Researcher: The target is a bacterial mRNA interferase, with this sequence: MTHGEIWTIDFGQPVGSLPSKIRPVVVMQNDLLGIKDLNTVVVIPFTSNLDRADFEPNILIEKEETGLSKDSVAVIHLIGAVNKFCLEKKVSRLSEENYQKLVEAVVKLVANE

The starting minibinder is: MSIFRRLYRIKRRFFRALVREYRRRLAAKAAGEPDDADDEDLEQLLEDIEMMADFLAAHLEFMLQQAGEDEDEDEDED

Backbone model:
């Protein structure tokens, strides 16, 4: 897994009677840091609910740029570490331009400047 | 305070805000108010709530695993 790759994730929980949902995520990782031996990877999920773009610093990315079936919003405040085992299928990879927009959004979320 | 605890609180606050909005829209629909969200809007909102719940749960599992590994890193000091 390298930065900007878009994967499907399945947390694999058979909770209740509802089927588990498979969700698209983007890998947010600095490939230069040599952290590939970790069992976890940092990701940001997407939603097709475009109203989420109204909440700064979320970013709408068009389906032609993500390779997903719908235009999607990267939900920045859901950034987090997940087990690599939960990533099932590589879908695509973001351009460097779109990846840098996500990096800037994450900095805005956490830098407190 | 650790950044993981701050991010967890942000996720939880957003989750609670979406649940409150969902409840508000359900109540408005039950009352027959003309500016109700339609059923598709409610379904999308519920899907977002479910996504946030999954990521909240994953975040909590991560913090519990880290707490076991960092036994003497005391979060209570912050």
């Amino acid at each position: 897994m390298t930065h900007g790759e878009i994967w499907t994730i399945d947390f694999g929980q058979p909770v209740g009677s509802l089927p588990s949902k498979i969700r698209p995520v983007v890998v947010m990782q600095n490939d230069l840091l040599g952290i590939k031996d970790l069992n976890t990877v940092v990701v940001i999920p997407f939603t097709s609910n475009l109203d989420r773009a109204d909440f700064e610093p979320n970013i709408l990315i068009e389906k032609e740029e993500t390779g997903l079936s719908k235009d999607s919003v990267a939900v920045i405040h859901l950034i987090g570490a997940v087990n690599k085992f939960c990533l099932e299928k590589k879908v695509s990879r973001l351009s460097e331009e779109n990846y840098q927009k996500l990096v800037e959004a994450v900095v805005k979320l956490v830098a407190n400047e | 305070m650790s950044i993981f605890r701050r991010l967890y609180r942000i996720k939880r606050r957003f989750f609670r805000a979406l649940v409150r909005e969902y409840r508000r829209r359900l109540a408005a629909k039950a009352a027959g108010e003309p500016d109700d969200a339609d059923d598709e809007d409610l379904e999308q909102l519920l899907e977002d709530i479910e996504m946030m719940a999954d990521f909240l749960a994953a975040h909590l599992e991560f913090m519990l695993q880290q707490a076991g590994e960092d036994e003497d890193e005391d979060e209570d000091e912050d």

Modeller: All structures and binding effects here are computed predictions, not experimental findings.

Researcher: What does F55L, in the binder's second helix, do?

Modeller: Predicted affinity falls. The binder's F55 rests against target F11, P45 and L78, and the leucine variant has no reliable bound pose. The smaller side chain may fill this hydrophobic patch less well.

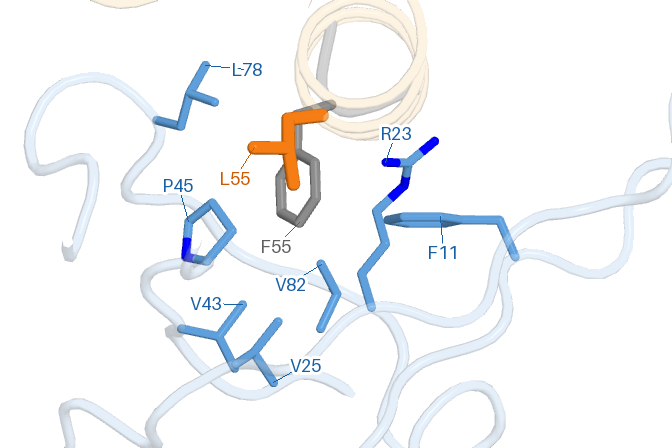
F55L laid onto the earlier pose near target F11, P45 and L78, with the old side chain gray, the new one orange and target residues blue. Dashes in these pictures mark polar contacts in a single prediction; the text follows the consensus of the predictions, so the two can differ.

Researcher: And F55M?

Modeller: This also lowers predicted affinity, with no dependable pose. Methionine is hydrophobic but flexible, and in this starting design it apparently cannot stand in for the rigid ring.

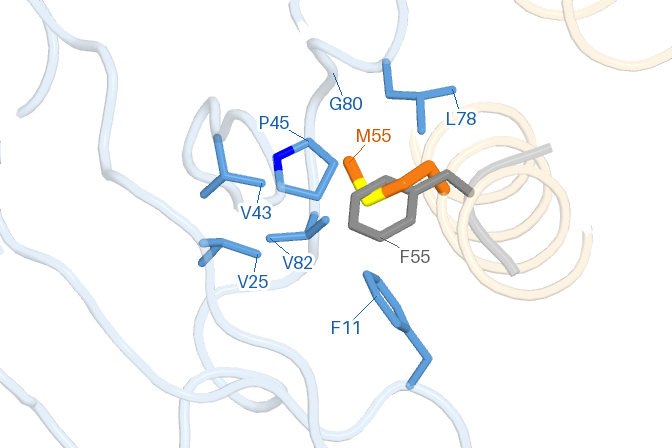
F55M with target F11, P45, L78 and V82.

Researcher: What about K11L/F14W in the first helix?

Modeller: Predicted affinity drops. Binder K11 lies against target H77 and L78 and hydrogen-bonds to the I79 backbone, while binder F14 touches target F55 and H77. Leucine has no side-chain donor and tryptophan needs more room, but with the pose uncertain and both changed together, neither can be singled out.

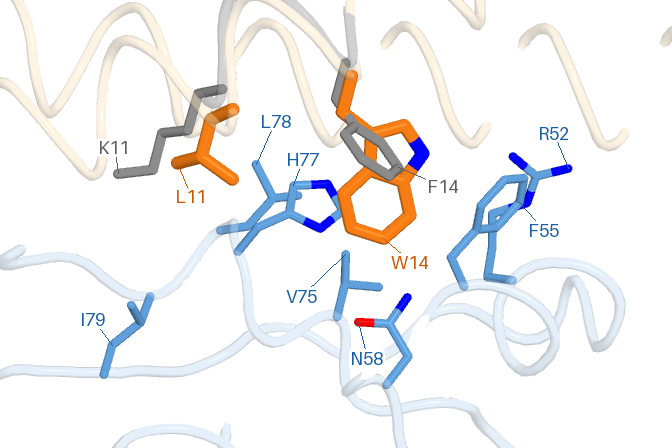
K11L/F14W laid onto the earlier pose near target F55, H77, L78 and I79.

Researcher: How does R6L, in the same helix, fare?

Modeller: Predicted affinity rises sharply. The arginine has no steady target contact, whereas leucine packs against target E113. Binder F4 also gains target L33 and I35, and binder L7 gains L33, although K11 loses target H77. The likely benefit is better seating of the helix's start on a hydrophobic surface. This variant becomes the template, the design that replacements are made on and compared with.

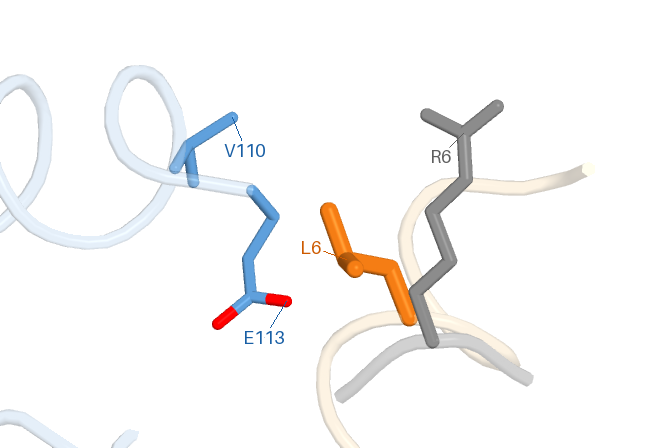
R6L beside target V110 and E113.

Researcher: What happens with E47D in the second helix?

Modeller: There is a large fall in predicted affinity. Aspartate keeps the glutamate's salt bridge to target K21 and adds one to R23, and binder F55 reaches target V43. However, binder F4, L6 and L7 lose target I35, E113 and L33, respectively. Those distant losses may outweigh the local gain.

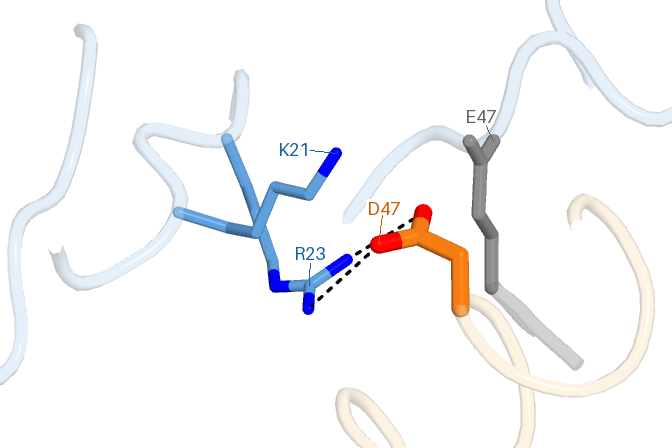
E47D with target K21 and R23.

Researcher: And D54Q, further along that helix?

Modeller: Predicted affinity falls steeply. Binder D54 touches target F11 and forms a salt bridge with R23. Neutral glutamine gives up that charge pairing, which may matter in this template, but no trustworthy pose emerges to show it.

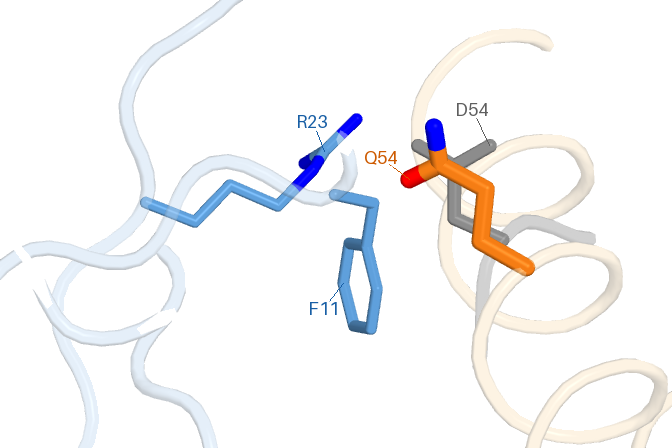
D54Q with target F11 and R23.

Researcher: Suppose the second helix carries E43A/E47D?

Modeller: Predicted affinity ends up far below the template's. Binder position 43 makes no lasting target contact as either residue. D47 again pairs with target K21 and R23, and again the first helix loses its hold, with F4 leaving target L33 and I35 and L7 leaving L33.

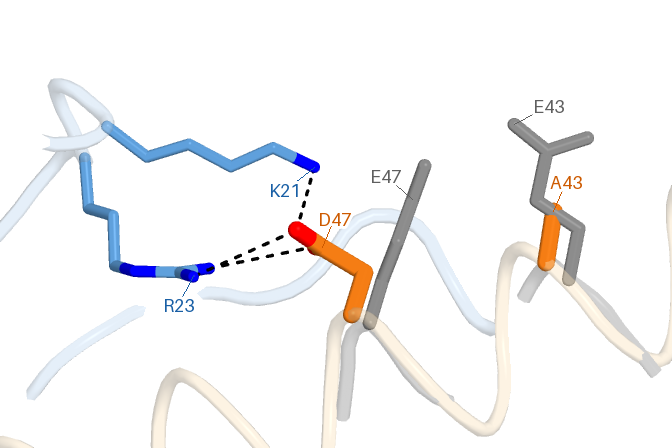
E43A/E47D with target K21 and R23.

Researcher: What of D36A, in the binder's loop?

Modeller: Predicted affinity is essentially unchanged. Neither aspartate nor alanine engages the target steadily, so this charge seems to matter little. The template keeps D36.

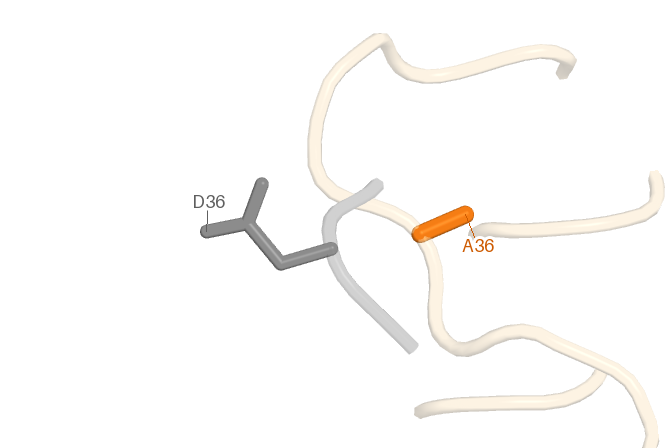
D36A, with the old binder laid onto the new pose and no target residue near enough to draw.

Researcher: What does Q44D do in the second helix?

Modeller: It brings a large drop in predicted affinity. Binder Q44 only grazes target N49, and the variant has no reliable pose. Aspartate favors helices less and adds charge to an already acidic stretch, but the faint original contact does not explain so large an effect.

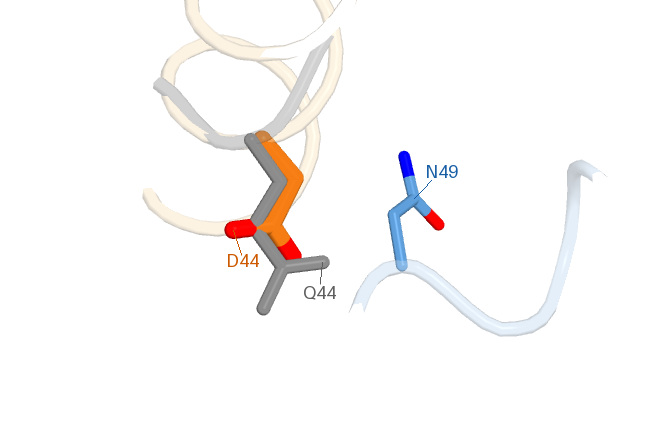
Q44D laid onto the earlier pose near target N49.

Researcher: And the combination Q44D/D54Q?

Modeller: Predicted affinity again falls a long way, and the binder's placement is uncertain. The replacements alter the residues facing target N49 and R23. Each is costly alone on this template, and neither compensates for the other.

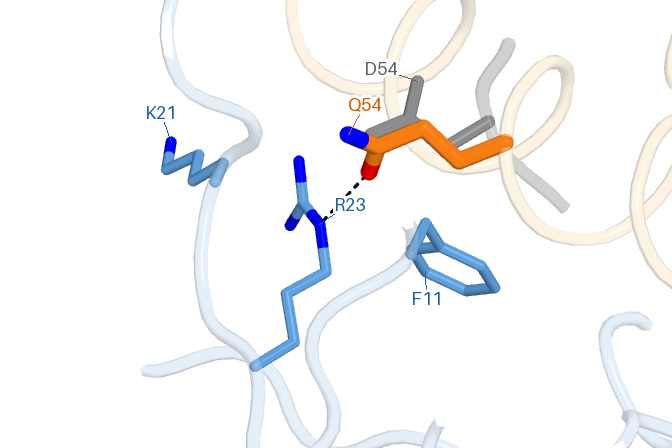
The D54Q replacement of Q44D/D54Q, with target F11, K21 and R23.

Researcher: Back in the first helix, what about F14Y?

Modeller: Predicted affinity drops sharply. Binder F14 sits against target F55 and H77, and with tyrosine there is no convincing pose. The added hydroxyl may be crowded or buried without a partner. A tight site would also fit the result with K11L/F14W.

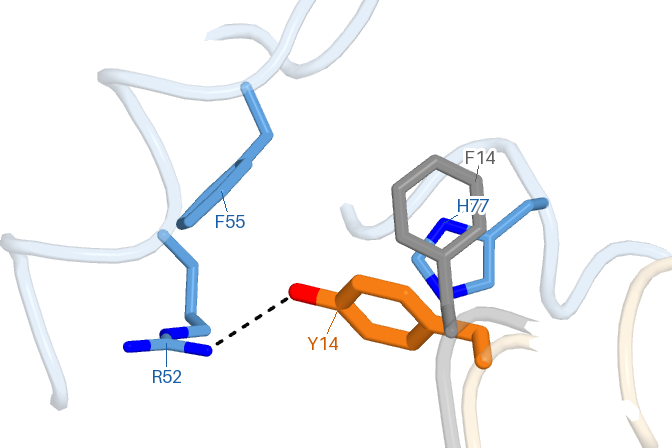
F14Y with target R52, F55 and H77.

Researcher: How does E47R/E50D in the second helix compare?

Modeller: Predicted affinity is much lower. In the template, both glutamates form salt bridges with target K21. D50 keeps its bridge and adds R23, but R47 merely brushes R23, bringing positive charge to a positive patch. Binder F4 and L7 also lose their contacts in the target's L33 and I35 region. Repulsion is plausible, though the two replacements cannot be separated.

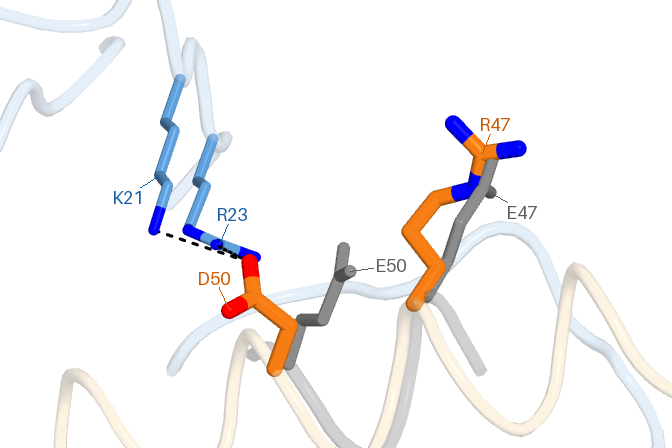
E47R/E50D with target K21 and R23.

Researcher: What about L7I/L60A, one in each helix?

Modeller: Predicted affinity falls heavily, and the pose becomes unreliable. Binder L7 nestles against target L33 and I79, where isoleucine's branching near the backbone may fit poorly. Binder L60 has no regular target contact but could support the binder's fold. Either replacement might be responsible.

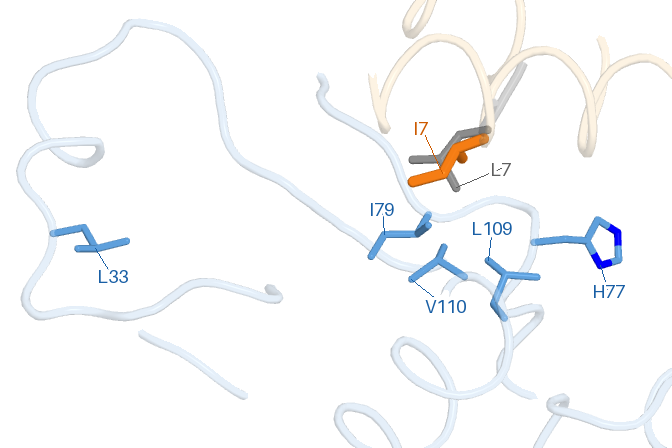
The L7I replacement of L7I/L60A, with target L33, I79 and L109.

Researcher: And E47D/M52A, both in the second helix?

Modeller: Predicted affinity rises. D47 forms salt bridges with target K21 and R23, while binder D54 loses its bridge to R23. Binder M52 touches target H77 and L78; alanine keeps only L78, and binder F14 now reaches L78 too. The first helix retains its contacts with target L33 and I35.

Since E47D alone is strongly unfavorable, M52A makes the difference in that background, perhaps by leaving room for both helices to settle. Its effect without D47 is unknown. Both replacements enter the template.

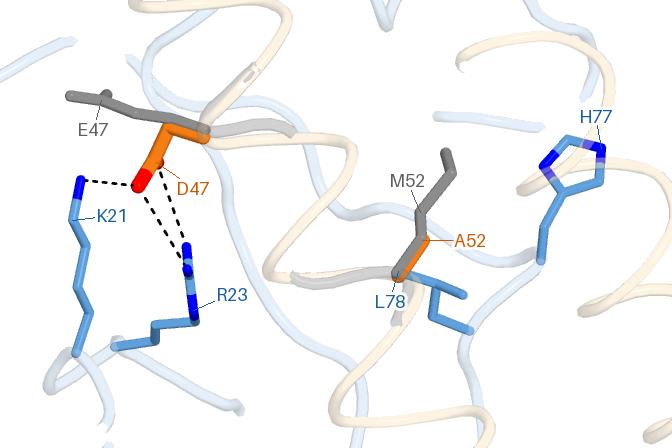
E47D/M52A with target K21, R23, H77 and L78.

Researcher: What does L6Y do in the first helix?

Modeller: It lowers predicted affinity. Binder L6 packs against target E113, whereas tyrosine only skims L109, V110 and N112. Binder I10 also loses its contact with E113, and binder R13 its salt bridge to it. The larger ring seems to disturb the fit around the target's last residue.

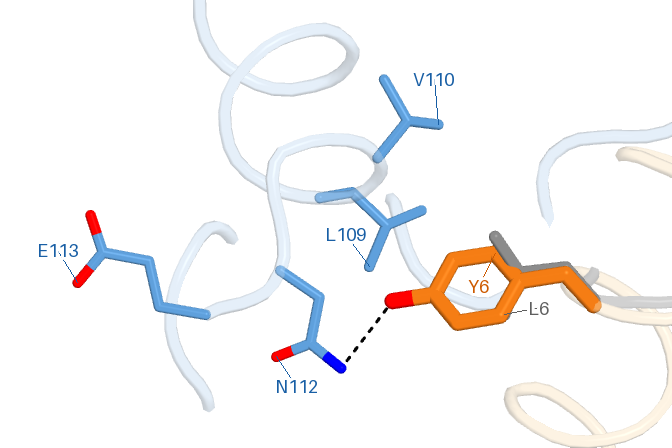
L6Y with target L109, V110, N112 and E113.

Researcher: And D54Q/F55M in the second helix?

Modeller: Predicted affinity stays about level. Q54 still touches target F11 and hydrogen-bonds to R23. M55 keeps the ring's contacts with target F11, P45 and L78 and adds G80 and V82. Binder E50 gains a salt bridge to R23, while binder D48 loses packing against target N49, and A58 against F11.

Each replacement is unfavorable alone in an earlier template, so context appears to matter. Here D54 has no salt bridge left to lose, which may make glutamine easier to accept. The template stays as it is.

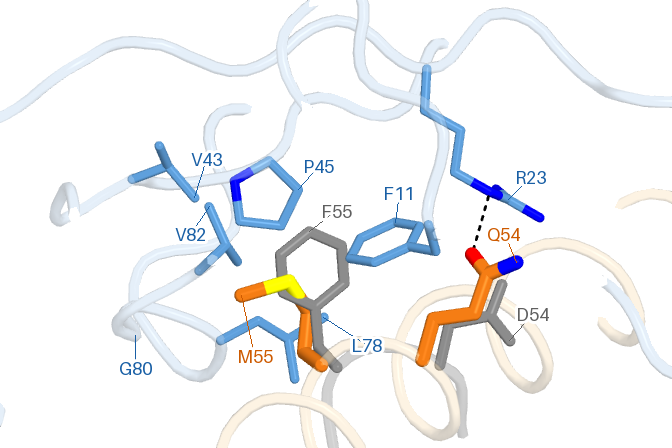
D54Q/F55M with target F11, R23, P45, L78, G80 and V82.

Researcher: Which design comes out best overall?

Modeller: The one carrying R6L/E47D/M52A, with a confidently modelled interface and predicted affinity far above the starting design's. Its sequence is: MSIFRLLYRIKRRFFRALVREYRRRLAAKAAGEPDDADDEDLEQLLDDIEMAADFLAAHLEFMLQQAGEDEDEDEDED

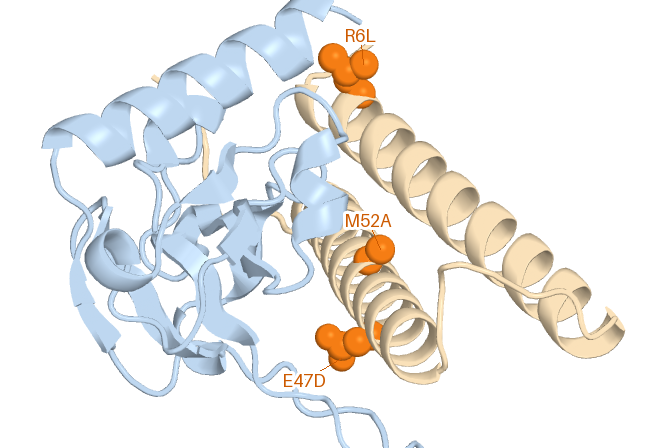
The final complex, with the target pale blue, the binder pale orange and side chains that differ from the start as orange spheres.

Researcher: So what does this target want from a binder?

Modeller: The predictions favor two helices seated together. On the first, hydrophobic F4 and L7 cover target L33, I35 and I79, while leucine at 6 suits target E113 better than arginine or tyrosine. Binder R13 pairs with E113, K11 hydrogen-bonds to the target's I79 backbone, and F14 lies against target F55, H77 and L78.

On the second, they favor acidic residues at 47 and 48, facing target K21, R23 and R52, with aspartate at 47 paying off only alongside a small alanine at 52. Hydrophobic M51 and F55 cover target P45 and L78, with binder F55 also meeting target F11. Phenylalanine is the safest choice at 55, and methionine matches it only alongside Q54 in the final template.

The predictions argue against tyrosine at binder position 14, aspartate at 44 and removing the charge at 54 while it pairs with target R23. They also disfavor gaining a salt bridge at the expense of the first helix's hydrophobic contacts.